User: The target is the group II intron reverse transcriptase/maturase from Clostridioides difficile.

Target sequence: MSIPFKDKIEKFLFSNGIVKQRSDNGKLEPIHRPQLLNRTDLEIVTIYNAELRGICNYYGLASNFNKLIYFNYLMEYSCLKTLAGKHRSKVSKIRAMYKDGTG

Starting antibody Fv, numbered sequentially along each chain: VH: QVQLVQSGAEVKKPGSSVKVSCKASGGSFNDYAYSWVRQAPGQGLEWMGGITPTPDETNYAQKFQGRVTITADESTSTAYMELSSLRSEDTAVYYCARVHLWDVGDMFWGQGTLVTVSS VL: DIQMTQSPSSLSASVGDRVTITCRASQSIGSYLNWYQQKPGKAPKLLIYAASSLQSGVPSRFSGSGSGTDFTLTISSLQPEDFATYYCQQITILTWTFGQGTKVEIK

The two are predicted to dock like this:
């Protein structure tokens, strides 16, 4: 499968503050979203899941969703960093705490 | 033309270290994540760890934590795996593999590197 | 950590048989599941990715199905070159987890 929607997905990620571009190597880095820090954990996870599903449906990527492991990774890691920021904790501890169901 | 070419076989003594290289050609080095997998004689496949290009972070299987170091050199398009404090049970074929960040079907494996640990 | 359990560990079959190998994840992995074929002395060969997508160059007698925790690799009519060991694998950017393998032998 080609990657015909990479640029569209990247625009979504940047415009919503999910990633930044690293100055030292130009690579994408998932970041926390400060505008979500006052939400409950469930609200934060629900927002990320709805965005992921919505972007895939909007661009007709539903059949390719399972091939986009990097998009899912960036969304999950941004969500974990947002939860870590909310709880003043590290991503590793948030991942351990929410092992059975958090994105 | 994607190729992963690994360094040659090595014979090591217990307690020493080995560093296996994996040179990638074809595609942009930074579009892929790299993993290391080993297989002891007659045994199954065992993931050791990998390096992601974003956020430029390594992750190791718990069994190897503290003994394995995985690095990458973008300028030479080469991934490395170093395993320290070698034991006889570390005798195995060591594979590198890479997966495209945007297409999991774009995956390629190196030819494997036999590492023999004997006294 | 996710654990992947294959069944059976080995099987004997004849050319032309339909072969089914199953793989169970200890928790839901969606469809992030690959199947590999490995012959002695060779690197694993990707057969199926994303649970059901056939890799380029792989014969159509191979198919994959399942999602969540239960996955199946099917060979519709076993050929002489299909005698090998098969592995399932859960894959994310962060971690890979392999099943223990299923050896398919000639009967």
């Amino acid at each position: 499968m080609s990657i015909p929607f990479k640029d569209k997905i990247e625009k979504f990620l940047f415009s919503n503050g999910i990633v930044k571009q690293r100055s030292d190597n130009g690579k994408l880095e998932p970041i926390h979203r400060p505008q979500l820090l006052n939400r409950t954990d469930l609200e934060i996870v629900t927002i990320y899941n709805a965005e992921l599903r919505g972007i895939c449906n909007y661009y007709g990527l539903a059949s390719n969703f399972n091939k986009l492991i990097y998009f899912n990774y960036l969304m999950e890691y941004s969500c974990l960093k947002t939860l870590a920021g909310k709880h003043r904790s590290k991503v590793s501890k948030i991942r351990a705490m929410y092992k059975d169901g958090t994105g | 033309q994607v190729q992963l070419v690994q360094s040659g076989a090595e014979v090591k003594k217990p307690g020493s270290s080995v560093k296996v290289s994996c040179k990638a050609s074809g595609g942009s080095f930074n579009d892929y994540a790299y993993s290391w997998v080993r297989q002891a004689p007659g045994q199954g496949l065992e993931w050791m760890g990998g390096i992601t290009p974003t956020p430029d972070e390594t992750n190791y299987a718990q069994k190897f934590q503290g003994r394995v170091t995985i690095t990458a050199d973008e300028s030479t398009s080469t991934a490395y795996m170093e395993l320290s404090s070698l034991r006889s049970e570390d005798t195995a074929v060591y594979y590198c593999a890479r997966v495209h960040l945007w297409d999991v079907g774009d995956m390629f494996w190196g030819q494997g590197t036999l590492v023999t640990v004997s006294s | 950590d996710i654990q992947m359990t294959q069944s059976p560990s080995s099987l004997s079959a004849s050319v032309g048989d339909r072969v089914t190998i199953t793989c169970r994840a200890s928790q839901s992995i969606g469809s992030y599941l690959n199947w590999y074929q490995q012959k002695p002395g060779k690197a694993p060969k990707l057969l199926i990715y994303a649970a059901s997508s056939l890799q380029s160059g792989v014969p159509s007698r191979f198919s994959g199905s399942g999602s969540g925790t239960d996955f199946t690799l099917t060979i519709s009519s076993l050929q002489p070159e299909d005698f090998a060991t098969y592995y399932c694998q859960q894959i994310t950017i962060l971690t890979w987890t392999f099943g223990q393998g299923t050896k398919v032998e000639i009967k």

Model: Every structure and outcome here is a prediction, with no binding measurements behind it.

User: What does VH p.Pro55Tyr do in CDR-H2?

Model: It ranks lower than the start. Neither version has a reliable pose, so contacts cannot explain why.

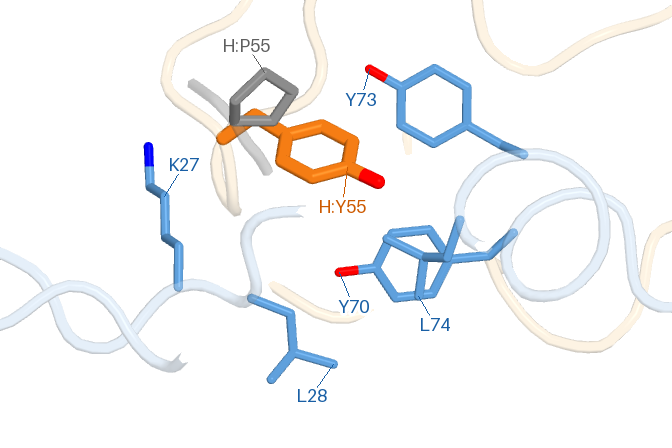
VH p.Pro55Tyr near target Lys27, Tyr70 and Tyr73, with the old binder overlaid on the new pose (old side chain gray, new orange, target blue). In every panel, a dashed line is a polar contact in that particular model; the discussion ignores those that don't recur across predictions.

User: And VH p.Asp56Trp + p.Leu101Ile + p.Val104Gln with VL p.Tyr49Gln?

Model: The predicted effect is negative. These changes to CDR-H2, CDR-H3 and the VL framework leave the placement uncertain.

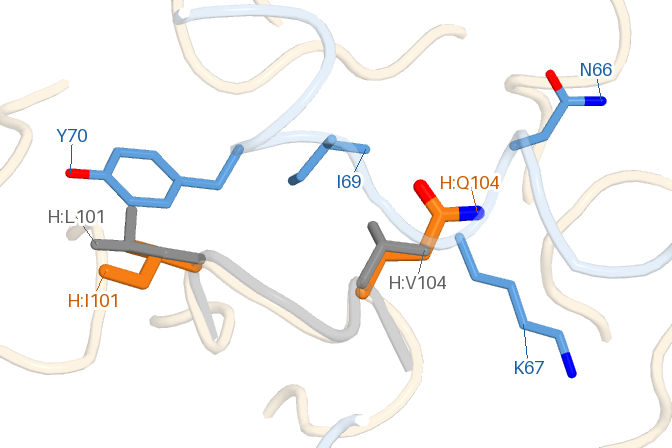
VH p.Leu101Ile + p.Val104Gln near target Asn66, Lys67, Ile69 and Tyr70.

User: What about VH p.Leu101Tyr + p.Val104Leu with VL p.Tyr49His + p.Ala50Ile?

Model: This underperforms in silico, again without a dependable pose to interpret. The start remains the working design.

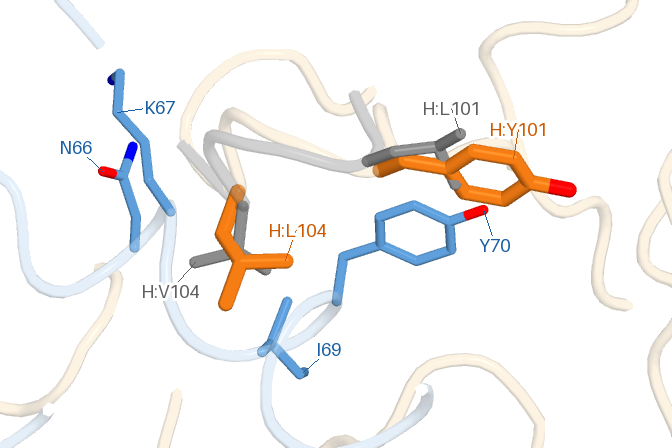
VH p.Leu101Tyr + p.Val104Leu near target Asn66, Lys67, Ile69 and Tyr70.

User: How does VH p.Pro53Leu + p.Thr54Gln fare?

Model: It ranks far higher and becomes the working design. A credible pose appears, with the backbone of VH Leu53 hydrogen-bonding to target Lys27. VH Gln54 rests against Lys27, hydrogen-bonds to the target's Leu28 backbone, and uses its own backbone to bond with target Tyr70. Removing proline may free the loop, while glutamine may supply the reach to this target strand, but neither mutation is tested alone.

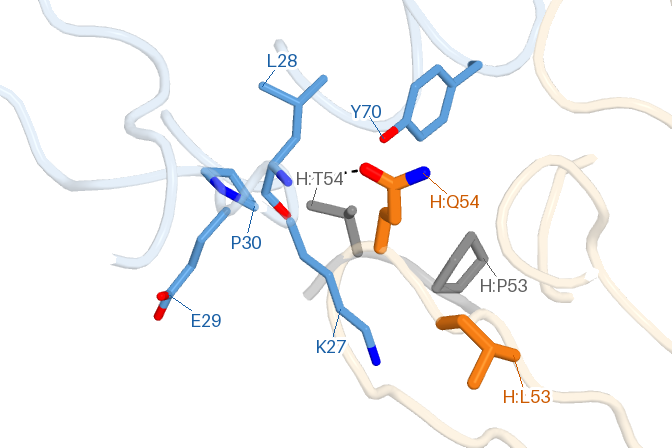
VH p.Pro53Leu + p.Thr54Gln with target Lys27, Leu28 and Tyr70.

User: What follows from VH p.Glu57Asp?

Model: The predicted effect is positive, and the mutation is kept. Glutamate hydrogen-bonds to and lies against target Tyr77, whereas aspartate does both with Tyr73. The shorter side chain keeps the charge and perhaps fits this helix better.

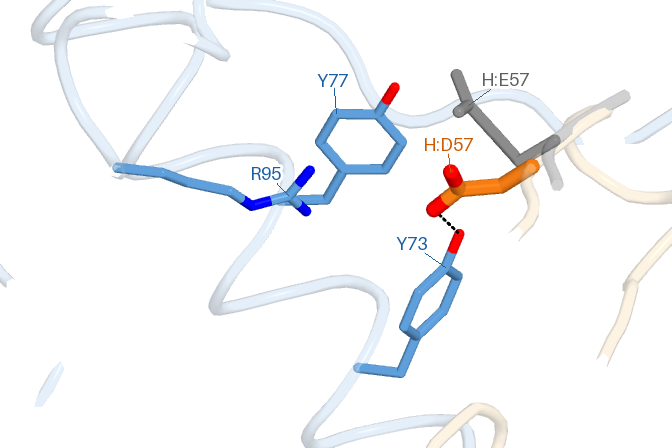
VH p.Glu57Asp with target Tyr73, Tyr77 and Arg95.

User: And VH p.Leu101Ile alone?

Model: It ranks about level and is not kept. Both isomers touch target Tyr70. New contacts from VH Trp102 to target Met1 and VL Ser31 to target Phe65 bring no clear gain.

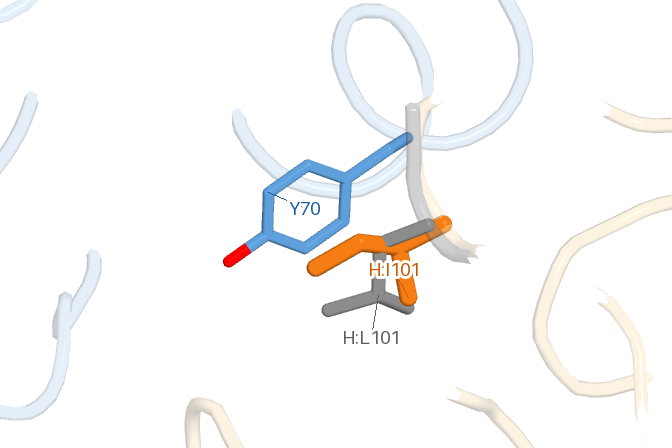
VH p.Leu101Ile beside target Tyr70.

User: What about VH p.Gln54Glu + p.Asp57Glu with VL p.Tyr32Asn + p.Leu94Glu?

Model: The set underperforms heavily in silico. Both VH glutamates still form hydrogen bonds, but the pose moves. VH Asp56 loses its salt bridge to target Lys27, and VH Pro55 trades target Pro30 and Tyr77 for Tyr70. VL Asn32 only grazes target Asn66, where tyrosine covered Ile69 and hydrogen-bonded to Asn72. VL Glu94 leaves target Tyr73 for Tyr77 and a salt bridge with Arg95, but approaches the like-charged Glu76. Any of these could contribute.

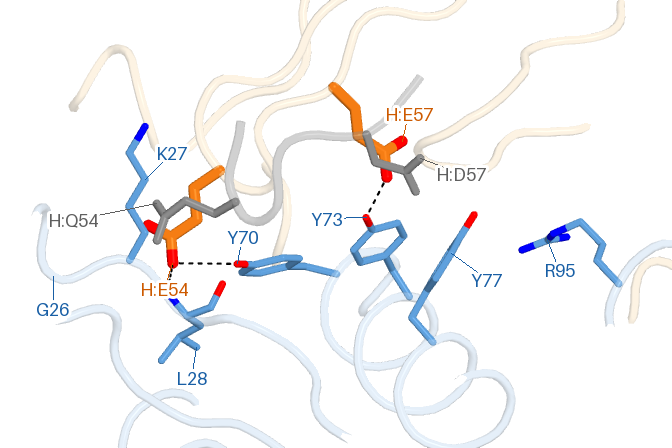
VH p.Gln54Glu + p.Asp57Glu with target Lys27, Leu28, Tyr70 and Tyr73.

User: And VH p.Tyr34Asp + p.Gln54Glu + p.Pro55Ala with VL p.Leu94Arg?

Model: The predicted effect is strongly negative. VH position 34 makes no lasting contact either way. VH Glu54 lacks the backbone bond to target Tyr70, and VH Ala55 reaches only target Tyr73, whereas proline also covered Pro30 and Tyr77. VL Arg94 keeps target Tyr73 but meets the like-charged Arg95. A salt bridge forms between VH Asp31 and target Lys6, while that between VH Asp56 and target Lys27 disappears. A loosened CDR-H2 is one plausible cause.

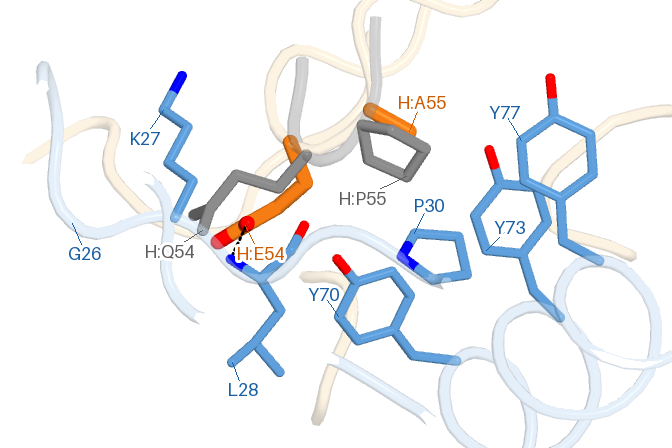
VH p.Gln54Glu + p.Pro55Ala with target Lys27, Pro30, Tyr73 and Tyr77.

User: How about VH p.Gln54Glu + p.Pro55Val + p.Asp57Glu with VL p.Tyr32Asn?

Model: It ranks far lower. VH positions 54 and 57 lose their hydrogen bonds, VH Val55 touches target Tyr70 and Tyr73 but misses Pro30 and Tyr77, and VL Asn32 makes only glancing contact. The salt bridge from VH framework Glu74 to target Lys27 also goes, and new CDR-H3 backbone bonds evidently do not compensate. Every trial with VH Glu54 loses a Lys27 salt bridge, though other mutations always accompany it.

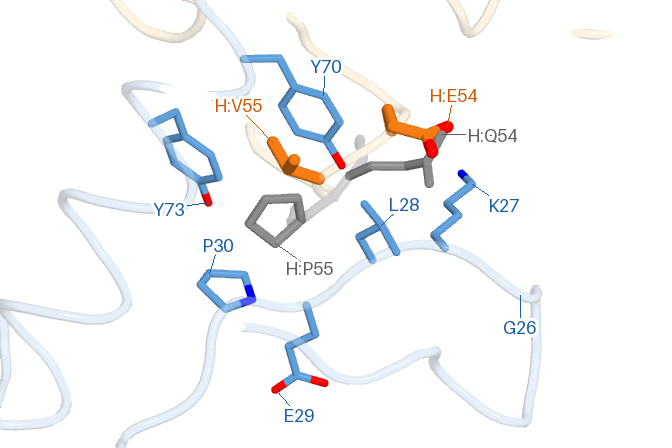
VH p.Gln54Glu + p.Pro55Val with target Lys27, Pro30, Tyr70 and Tyr73.

User: What does VH p.Asp103Tyr do?

Model: The predicted effect is neutral, so it is not adopted. Aspartate has no consistent partner, and tyrosine reaches target Ile3, apparently a contact of little value.

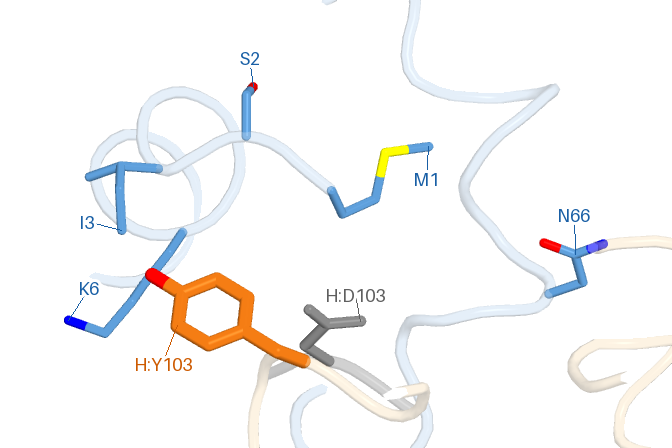
VH p.Asp103Tyr near target Met1, Ile3 and Lys6.

User: And VL p.Ile93Val in CDR-L3?

Model: It performs about the same in silico, and isoleucine stays. Valine, smaller but similarly branched, still nestles against target Ile69, Tyr70 and Tyr73.

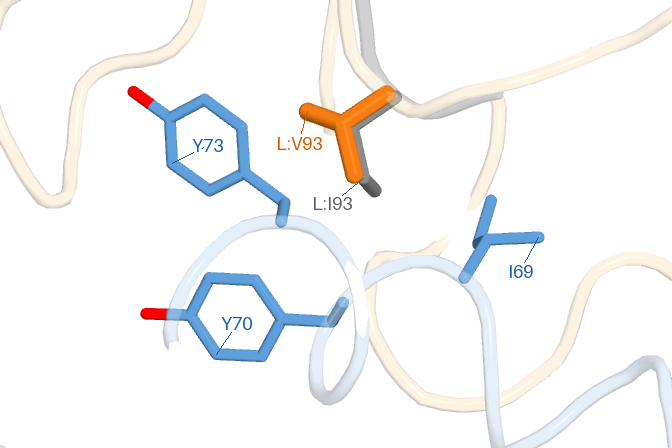
VL p.Ile93Val with target Ile69, Tyr70 and Tyr73.

User: What about VL p.Tyr49Ile?

Model: The ranking hardly moves, and the working design stands. Either framework side chain touches target Asn66, so the ring seems dispensable. VL Ser31 also picks up target Phe65, without evident benefit.

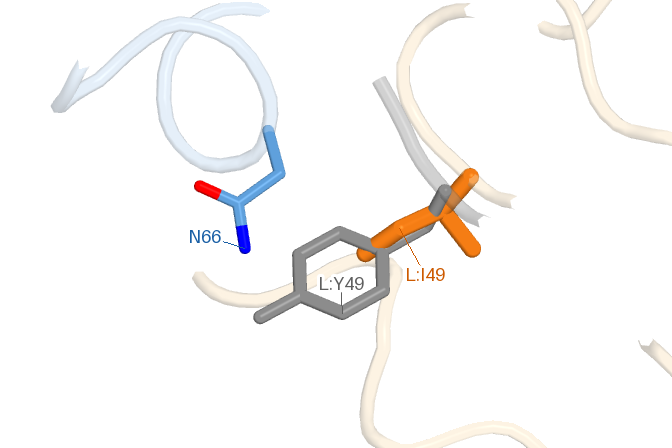
VL p.Tyr49Ile beside target Asn66.

User: How does VH p.Leu101Tyr with VL p.Tyr32Ile + p.Ser53Asp + p.Leu94Arg fare?

Model: It outperforms the working design in silico, and all four mutations carry forward. VL Asp53 forms a salt bridge with target Lys67, where serine had no regular partner. VL Ile32 gives up the bond to target Asn72 but keeps Ile69 and adds Asn66. VH Tyr101 stays on target Tyr70, and VH Thr52 gains a hydrogen bond to target Tyr73. VL Arg94 retains target Tyr73 and lies against Arg95 despite their like charges. The added polar bonds may explain the gain, but no mutation can be credited individually.

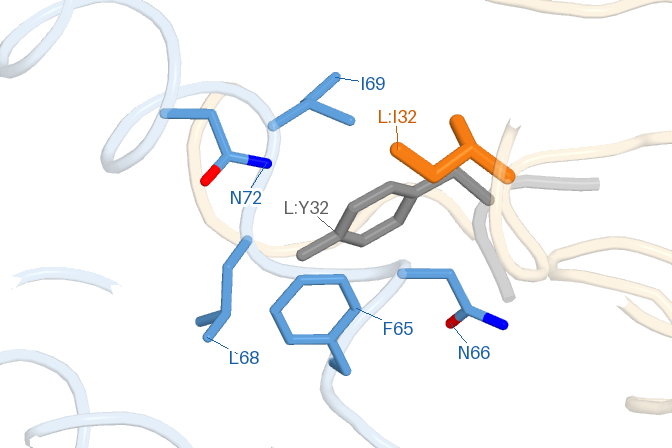
VL p.Tyr32Ile with target Asn66, Ile69 and Asn72.

User: And VH p.Asp57Asn?

Model: The predicted effect is sharply negative, and the pose becomes unreliable. Aspartate hydrogen-bonds to target Tyr73. Asparagine is similar in size but neutral, and earlier glutamate versions do hold a pose, which suggests the negative charge matters.

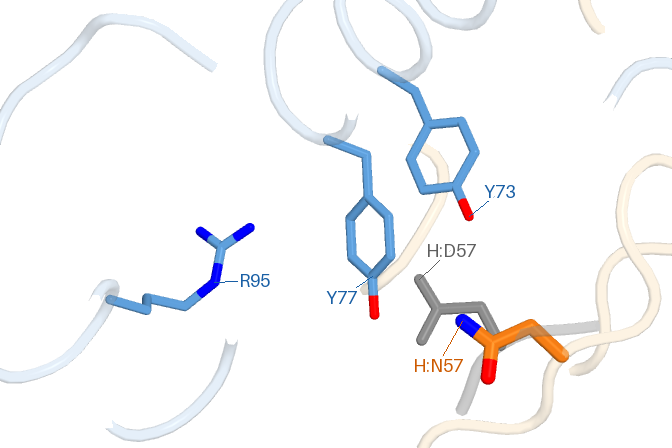
VH p.Asp57Asn near target Tyr73, Tyr77 and Arg95.

User: What about VH p.Asn30Gln in CDR-H1?

Model: It ranks much the same and is dropped. Asparagine only brushes target Lys27 and glutamine makes no persistent contact, so little seems at stake.

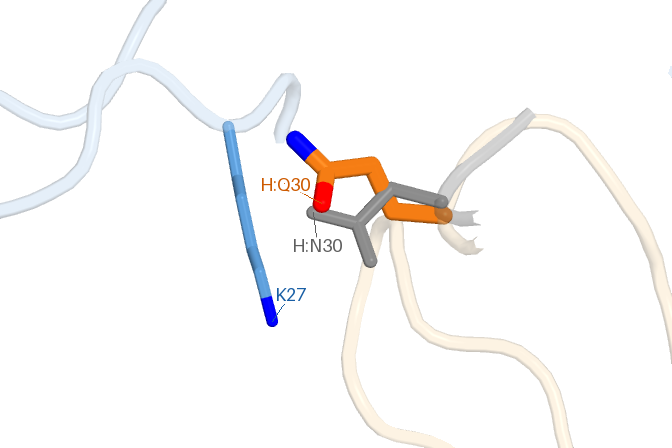
VH p.Asn30Gln near target Lys27.

User: And VH p.Tyr101Val with VL p.Ile93Leu?

Model: The pair ranks far lower. VH Val101 still touches target Tyr70 and adds backbone bonds to it and Ile69, but VL Leu93 loses Tyr70. The hydrogen bonds of VH Thr52 and Gln54 vanish too. Altered packing around target Tyr70 may unsettle CDR-H2, though either mutation could be responsible.

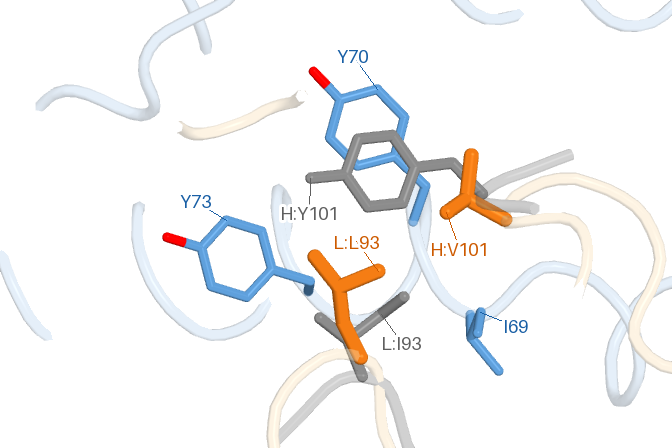
VH p.Tyr101Val and VL p.Ile93Leu with target Ile69, Tyr70 and Tyr73.

User: Which design is best overall?

Model: The one carrying VH p.Pro53Leu + p.Thr54Gln + p.Glu57Asp + p.Leu101Tyr and VL p.Tyr32Ile + p.Ser53Asp + p.Leu94Arg. It ranks far higher than the start, and its interface is predicted with confidence.

Its sequence: VH: QVQLVQSGAEVKKPGSSVKVSCKASGGSFNDYAYSWVRQAPGQGLEWMGGITLQPDDTNYAQKFQGRVTITADESTSTAYMELSSLRSEDTAVYYCARVHYWDVGDMFWGQGTLVTVSS VL: DIQMTQSPSSLSASVGDRVTITCRASQSIGSILNWYQQKPGKAPKLLIYAASDLQSGVPSRFSGSGSGTDFTLTISSLQPEDFATYYCQQITIRTWTFGQGTKVEIK

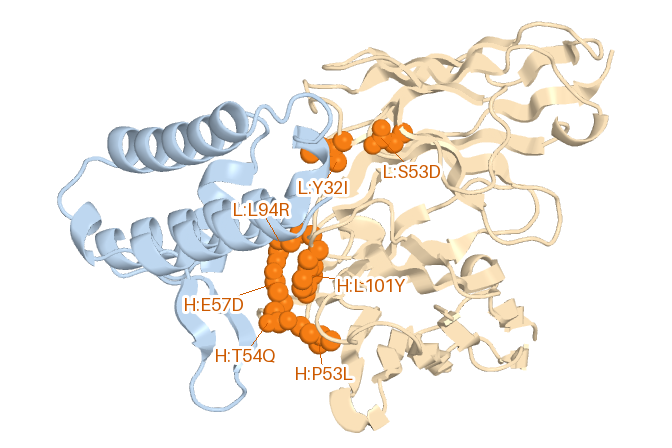
The final complex, with the target pale blue, the binder pale orange and side chains differing from the start as orange spheres.

User: What does this target want from a binder?

Model: The predictions favor a CDR-H2 that spans the target's Lys27 strand and Tyr73 helix. In VH, that means leucine at 53 paired with glutamine at 54 for hydrogen bonding, proline at 55 against target Pro30, Tyr73 and Tyr77, and a short acid at 57 joining Thr52 on target Tyr73. Acids at VH 56 and 74 pair with target Lys27, and one at VL 53 with target Lys67.

Around target Ile69 and Tyr70, they favor hydrophobic or aromatic side chains: VH Tyr101 and Val104, VL Ile32, and isoleucine or valine at VL 93. VH Trp102 extends this surface to target Lys6, Ile9 and Glu10.

The clearest thing to avoid is neutralizing VH Asp57 with asparagine. Combinations containing VH Glu54, VL Asn32, a replacement for VH Pro55, or VH Val101 with VL Leu93 are also disfavored, though their individual effects remain uncertain.